# Redesigning a minibinder against an Rv2525c-like protein

The target is a bacterial Rv2525c-like glycoside hydrolase-like domain-containing protein.

Target sequence: MTQLPGIIQSAPNQSLGFDADSVITKATAQKFASQGYKFCLRYLSLGAGEAPGDLTYEEALSILQGGLALMPVQHVSSPGWVPSAQLGTTYGDNAANNAISVGFPRKVNVWLDLEGISSEVSAEAVIQYCTSWYNAVAGAGYLPGLYVGANSILNSQQLYDLPFQHYWQSESTVPPVAVRSYQMVQSYVGEPVNGIGIDQDITYIDKEGGVPQWLILT

Starting binder: GAFRFFRDSFKRKYEKYFSKDSMRFLLRWLRRQARRAKRMGYEEFREEIQDGFLKFFKFYPKDGGMSDEEAEKLADEALEEFMKSLR

This is the structural model for those sequences.
């Protein structure tokens, strides 16, 4: 309904940011910005509609007004979950609809959190999931991105062969994305920062020139 | 914080069954659930995460690590330890 203010900007190389699963107040965002953080990622719900504690228009506006750029990432399912093409459409539609309801303008990156997949799942099922999710999110006018996490099944070449052009590396041991590499890299942070638990992220220009696309006030 | 104490104890107890990366994923998932527990009723939350514990212990152990019966027992124990850590 109501669109967030701002513009879509290509992330400058080596921008410091964080991802968090806690509500960010404007004051907390200002604190992070004063410490040199340029952006954050906040979670969209996995299900239809935003659940309590996941990103809302009001929180997103507060983050932007606090001086941080913003991108959303959808929550992953429970450990041992089983991807499928059908589930990719369902979760992809939810991610797109939730991004719209939060108010994200088109052409921002919306990230798939790929991790924790049952070890018995085939690479083909994961590829079908990712492709269906990609199509749903791209069809809504967003730029799909892929967070590659622990127990995500796909190898370096299979990751590259997916339709994504934006890849985010987990702090866990994961394969490189063949040819392209990663344009955002997560590092573990063991203690709260400004009262919340985070992981740190740094942006890069990947080997095919790809960079994250984020929402920022100007 | 409080999660760090739980994490170190929990990792020490269960790490023999899982790879380093699987253990990290489980612990990150638990940190996320600990944050979300503040927003849900106890029984609803417990039911929501119980399946995740069960699947993790059934499907993620290193080769030759665990029978189905052992996985169910350890998953129940791990769930109770986690729930106790939230009180």
């Amino acid at each position: 309904m109501t669109q967030l203010p701002g513009i879509i900007q290509s992330a400058p190389n080596q921008s410091l940011g964080f991802d968090a699963d806690s509500v960010i107040t404007k004051a907390t965002a200002q604190k992070f910005a004063s410490q040199g953080y340029k952006f954050c990622l906040r979670y969209l719900s996995l299900g239809a509609g935003e659940a309590p504690g996941d990103l809302t228009y009001e929180e997103a506006l507060s983050i932007l007004q606090g001086g941080l750029a913003l991108m959303p990432v959808q929550h992953v399912s429970s450990p041992g979950w089983v991807p499928s093409a059908q589930l990719g459409t369902t979760y992809g539609d939810n991610a797109a609809n939730n991004a719209i309801s939060v108010g994200f303008p088109r052409k921002v990156n919306v990230w798939l959190d790929l991790e924790g997949i049952s070890s018995e799942v085939s690479a083909e099922a994961v590829i079908q999931y990712c492709t269906s999710w990609y199509n749903a999110v791209a069809g809504a006018g967003y730029l799909p991105g892929l967070y590659v996490g622990a127990n995500s099944i796909l190898n370096s070449q299979q990751l590259y062969d997916l339709p994504f052009q934006h890849y985010w590396q987990s702090e866990s041991t994961v394969p490189p994305v063949a040819v392209r590499s990663y344009q955002m890299v997560q590092s573990y942070v063991g203690e709260p920062v400004n009262g919340i638990g985070i992981d740190q992220d740094i942006t890069y220009i990947d080997k095919e020139g790809g960079v994250p696309q984020w929402l920022i006030l100007t | 914080g409080a999660f760090r104490f739980f994490r170190d104890s929990f990792k020490r107890k269960y790490e023999k069954y899982f790879s380093k990366d699987s253990m990290r994923f489980l612990l990150r998932w638990l940190r996320r659930q600990a944050r979300r527990a503040k927003r849900m009723g106890y029984e609803e939350f417990r039911e929501e995460i119980q399946d995740g514990f069960l699947k993790f212990f059934k499907f993620y152990p290193k080769d030759g690590g665990m029978s189905d019966e052992e996985a169910e027992k350890l998953a129940d124990e791990a769930l109770e330890e986690f729930m106790k850590s939230l009180r």

All structures and binding effects described here come from computation, not from measurement.

## 1. R35K

R35K ranks higher than the starting design. In the binder's second helix, Arg35 only grazes the target, whereas the shorter lysine hydrogen-bonds to target Ser22 and the backbone of target Asp21. Its amine may fit this loop better, although contacts also shift elsewhere: binder Arg32, for instance, loses target Glu115 and gains His75. The variant becomes the running best.

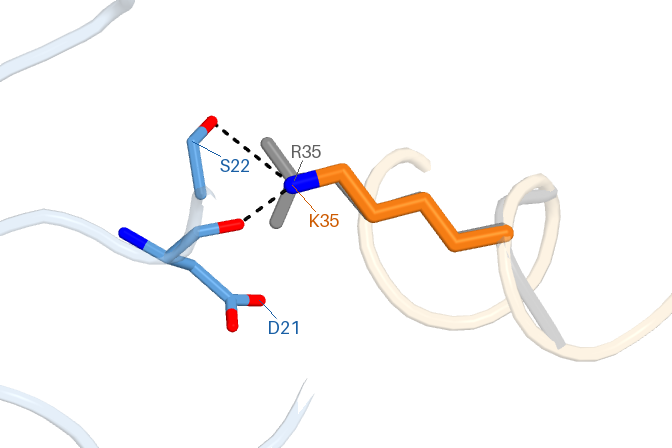
R35K beside target Asp21 and Ser22, with the old binder laid onto the new pose, the old side chain gray, the new one orange and target residues blue. Dashes in these pictures mark polar contacts in a single prediction; the text counts only contacts that most of the models share.

## 2. R32Y

R32Y scores below the running best. Binder Arg32, in the second helix, forms a salt bridge with target Asp21 and both packs against and hydrogen-bonds to His75. With tyrosine, no reliable binding pose emerges, suggesting that this design depends on the charge pairing. Arginine stays.

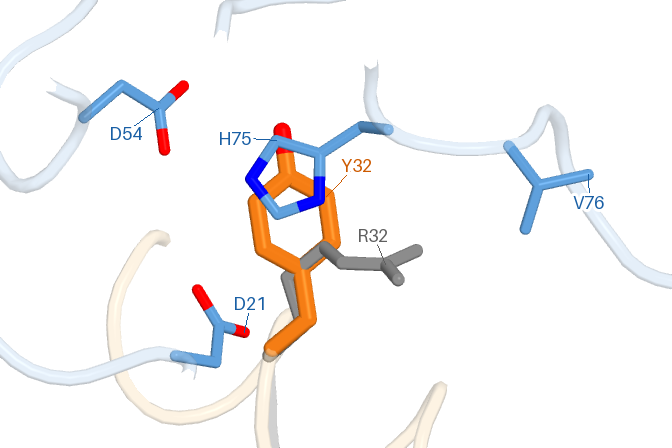
R32Y near target Asp21, Asp54, His75 and Val76.

## 3. F25L

F25L brings a predicted loss. Phe25, on the same binder helix, rests against target Pro79, Glu115 and Gly116. Leucine keeps Glu115 and Gly116 but misses Pro79, so the broader aromatic ring probably spans these loops better. Phenylalanine is retained.

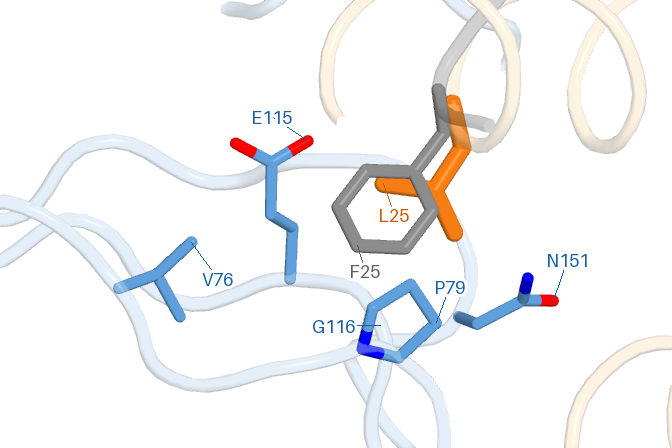
F25L among target Val76, Pro79, Glu115 and Gly116.

## 4. R24Q

With R24Q, the binder is predicted to bind far more weakly. Its second-helix Arg24 pairs with target Glu171 and lies against Tyr188. Glutamine is shorter and neutral, which may explain why the variant cannot be placed with confidence. It is discarded.

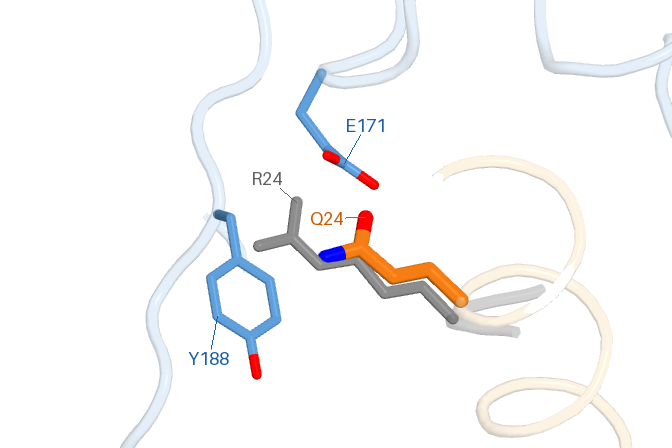
R24Q beside target Glu171 and Tyr188.

## 5. R28M

R28M ranks far lower. One helical turn further along the binder, Arg28 forms salt bridges with target Glu115 and Glu171. Methionine offers length without charge, probably a poor match for this acidic patch, and the pose becomes uncertain. The running best is unchanged.

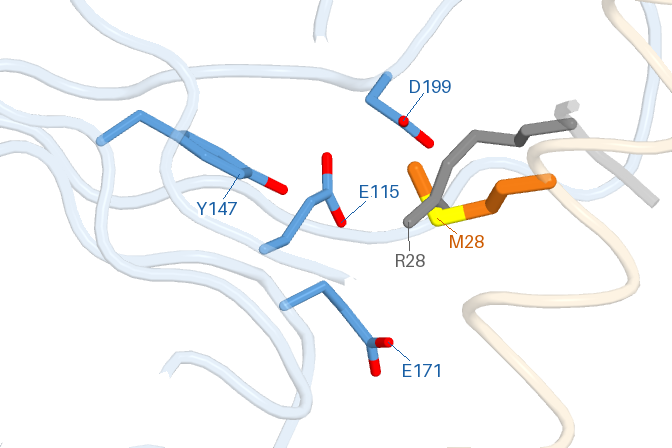
R28M facing target Glu115, Tyr147, Glu171 and Asp199.

## 6. F59Y+Y60R

F59Y+Y60R gives a predicted loss. In the binder's third helix, Phe59 packs against target Glu120, while Tyr60 contacts Gly116 and Asn151 and hydrogen-bonds to the backbone of Gly116 and Ile117. The variant has no dependable pose. Removing the ring and hydroxyl at position 60 is a plausible cause, but the mutations' effects cannot be separated. Neither is kept.

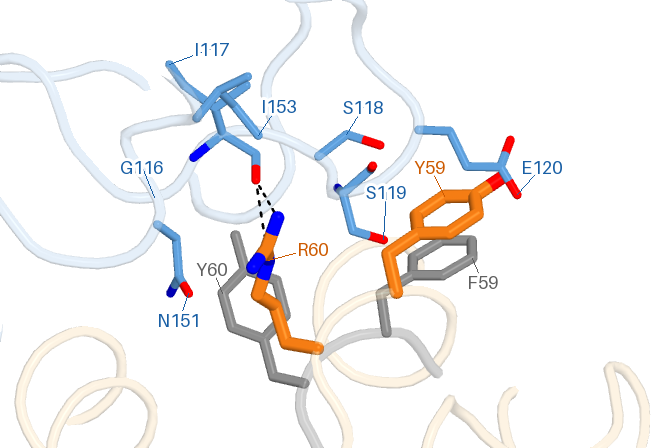
F59Y+Y60R along target residues Gly116 to Glu120 and Asn151.

## 7. R28M+F56N

R28M+F56N scores far below the running best. It removes the charge that pairs binder Arg28 with target Glu115 and Glu171, along with the third-helix ring that touches target Pro79. No convincing pose is found. Because R28M alone already causes a large predicted loss, this says little about F56N. Both are dropped.

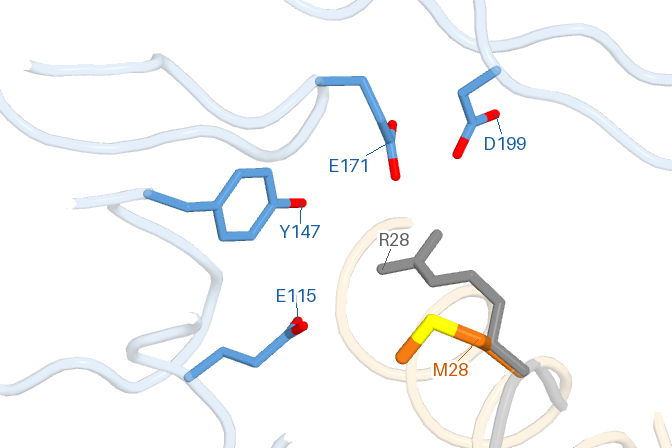
R28M near target Glu115, Tyr147, Glu171 and Asp199, with the variant laid onto the earlier design's pose.

## 8. Y60K

Y60K ranks lower. The model cannot settle on a pose once lysine replaces the binder tyrosine that hydrogen-bonds to the backbone of target Gly116 and Ile117. Together with the arginine-containing variant, this suggests that the loop prefers a rigid ring bearing a hydroxyl to a flexible, charged chain. Tyr60 stays.

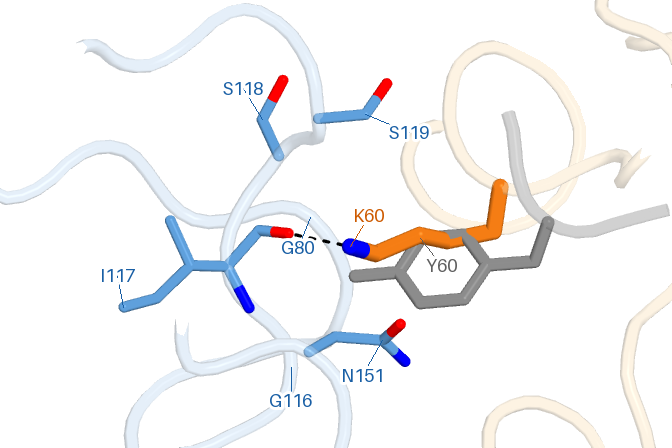
Y60K near target Gly116, Ile117 and Asn151.

## 9. R32N

A large predicted loss follows from R32N. Asparagine lacks the charge with which binder Arg32 engages target Asp21, and it may be too short to reach His75. As with tyrosine in this background, the pose is unreliable, and arginine remains.

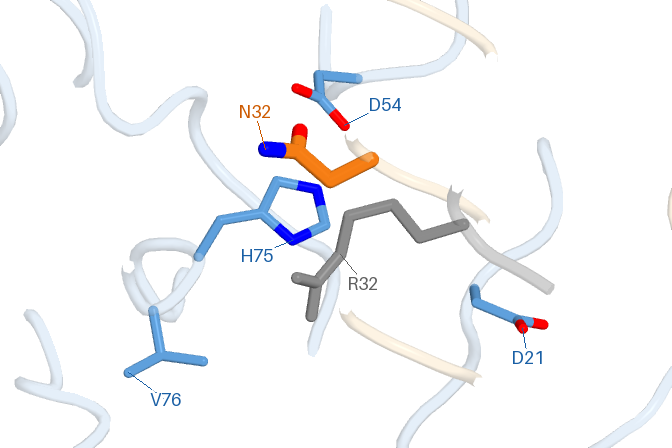
R32N near target Asp21, Asp54, His75 and Val76.

## 10. R28K+R31F

R28K+R31F scores above the running best. In the binder's second helix, Arg31 has no stable partner, but Phe31 packs against target Asp21, with which binder Lys35 now forms a salt bridge. Lys28 gives up arginine's salt bridges and only brushes target Tyr147, Glu171 and Asp199. Unlike methionine, it keeps a positive charge near the acidic patch, which may be enough. Neither mutation can take the credit alone, and both are carried forward.

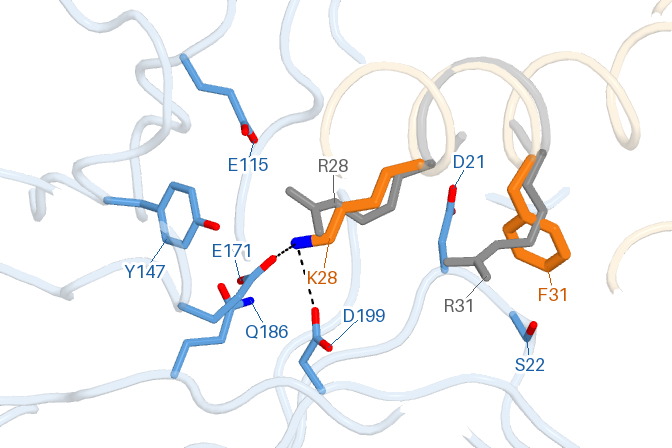
R28K+R31F near target Asp21, Glu115, Glu171 and Asp199.

## 11. R36L+R39V

The binder is predicted to bind more tightly with R36L+R39V, further along its second helix. Arg36 has no lasting contact, and Leu36 only skims target Ala51 and Pro52. Val39 packs against Pro52 as Arg39 did, now joined by binder Met40. Nonpolar side chains plausibly suit this proline-bearing loop, though the individual contributions are unknown.

Elsewhere, binder Arg32 now pairs with target Asp54, while binder Phe31 and Phe56 lose their packing. The pair of mutations enters the running best.

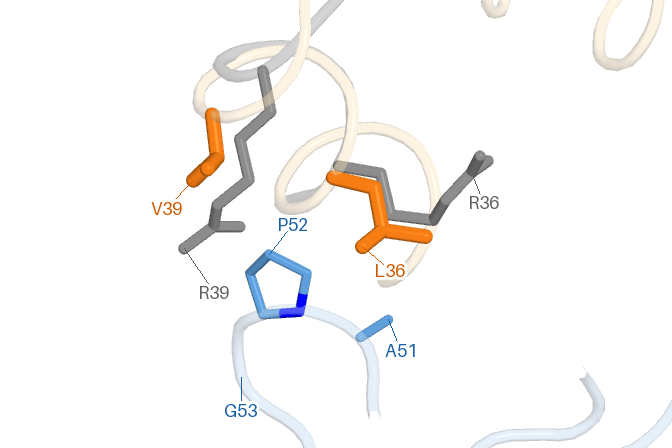
R36L+R39V beside target Ala51, Pro52 and Gly53.

## 12. D21T+G52L

D21T+G52L ranks far lower. Binder Asp21, early in the second helix, touches target Ser172 and hydrogen-bonds to the backbone of Thr173, despite lying near the like-charged Glu171. Binder Gly52, in the third helix, barely meets target Pro79. The variant yields no trustworthy pose. Threonine may lose the hydrogen bond, or leucine may crowd the interface, and neither is adopted.

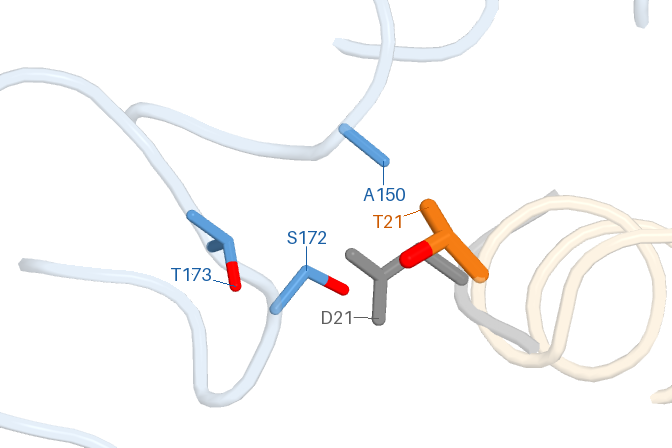
D21T near target Ala150, Ser172 and Thr173.

## 13. D21Y

D21Y is a predicted loss. The binder's new tyrosine packs against target Glu171 and Ser172 and removes the like-charge pairing. However, the hydrogen bond to Thr173 disappears, as does the one from binder Tyr60 to target Ile117. These backbone bonds appear to be worth more than relieving the repulsion, so aspartate stays.

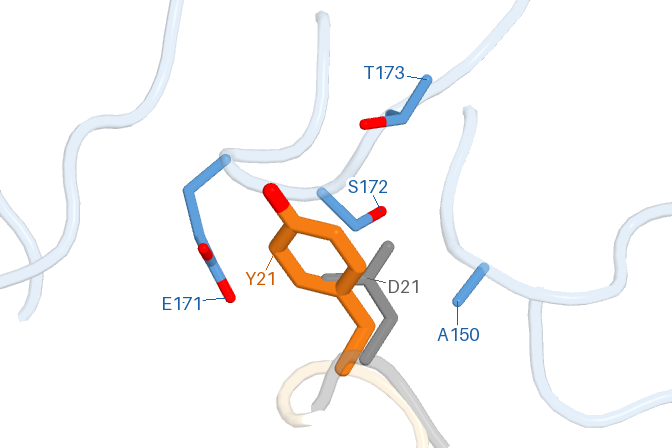
D21Y beside target Glu171, Ser172 and Thr173.

## 14. R32Y

On the current running best, R32Y ranks higher. Binder Arg32 forms a salt bridge with target Asp54 and contacts His75. Tyr32 hydrogen-bonds to Asp54 and packs against both residues. Binder Lys28 also gains salt bridges to target Asp113 and Glu115, and binder Phe31 returns to target Asp21.

The same mutation scored below the running best in variant 2. Since then, binder positions 28, 31, 36 and 39 have changed, and Arg32 has switched partners from target Asp21 to Asp54. The new surroundings probably give the ring a place to sit. Tyr32 is kept.

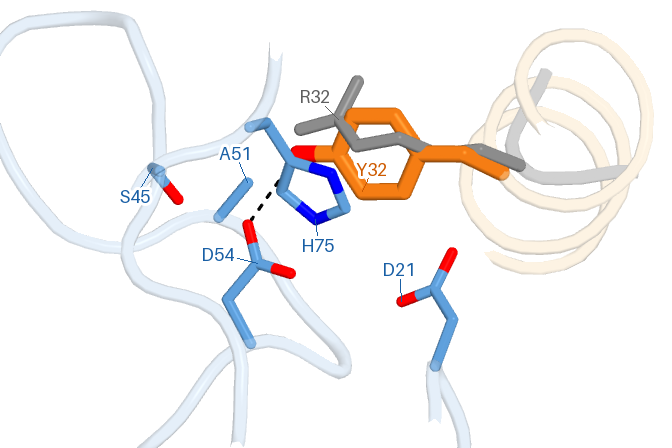
R32Y among target Asp21, Asp54 and His75.

## 15. K55G

K55G brings a predicted gain. In the binder's third helix, Lys55 hardly reaches target Pro79, and glycine makes only faint contact with Pro79 and Gly80. These contacts do not explain the result. Removing the side chain may let the neighbors settle: binder Phe59 now packs against target Gly80, and binder Tyr32 against target Asp21. Binder Lys28 also trades target Asp113 and Glu115 for Asp199. The mutation is retained.

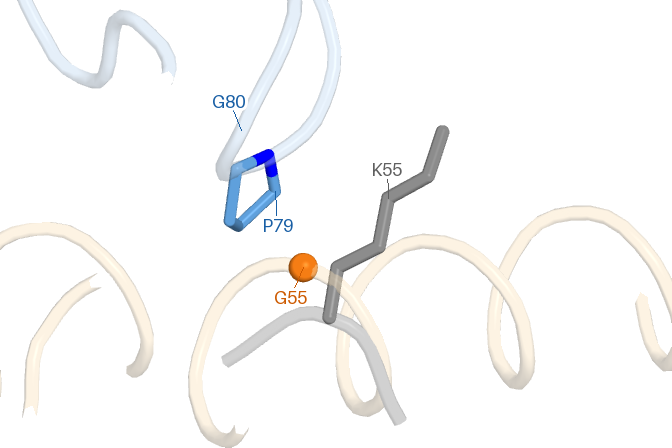
K55G beside target Pro79 and Gly80.

## What the predictions favor

The best design overall carries R28K+R31F+R32Y+R35K+R36L+R39V+K55G. It ranks far higher than the start, and its interface is predicted with confidence.

Final binder: GAFRFFRDSFKRKYEKYFSKDSMRFLLKWLFYQAKLAKVMGYEEFREEIQDGFLGFFKFYPKDGGMSDEEAEKLADEALEEFMKSLR

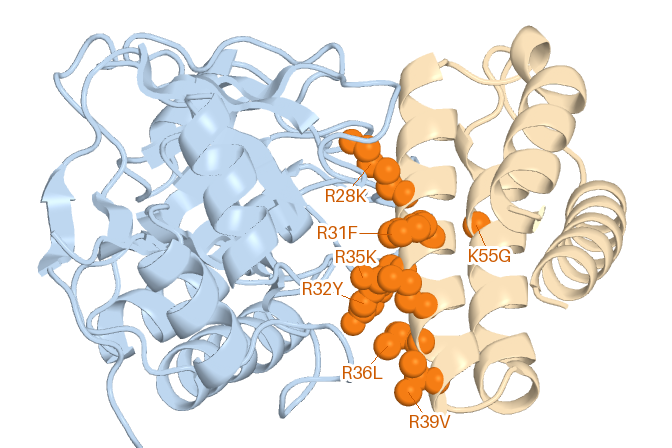
The final complex, with the target pale blue, the binder pale orange and side chains that differ from the start as orange spheres.

The predictions favor positive charge facing the target's acidic residues: binder Arg24 at Glu171, Lys28 at Asp199 and Lys35 at Asp21. They favor aromatic rings against its loops, with binder Phe25 spanning Pro79 and Gly116, and binder Tyr60 bonding to the backbone around Gly116. The binder's Trp29, Phe31 and Phe59 add packing, and its Tyr32 suits target Asp54 and His75, though only in the later background.

Nonpolar binder residues at 36, 39 and 40 appear to suit the loop around target Pro52, and glycine is preferred to lysine at 55. Binder Asp21 is worth keeping, probably for its bond to target Thr173.

The changes to avoid in the binder are neutral replacements at 24 or 28, leucine at 25, asparagine at 32, tyrosine at 21 and a flexible, positively charged side chain at 60.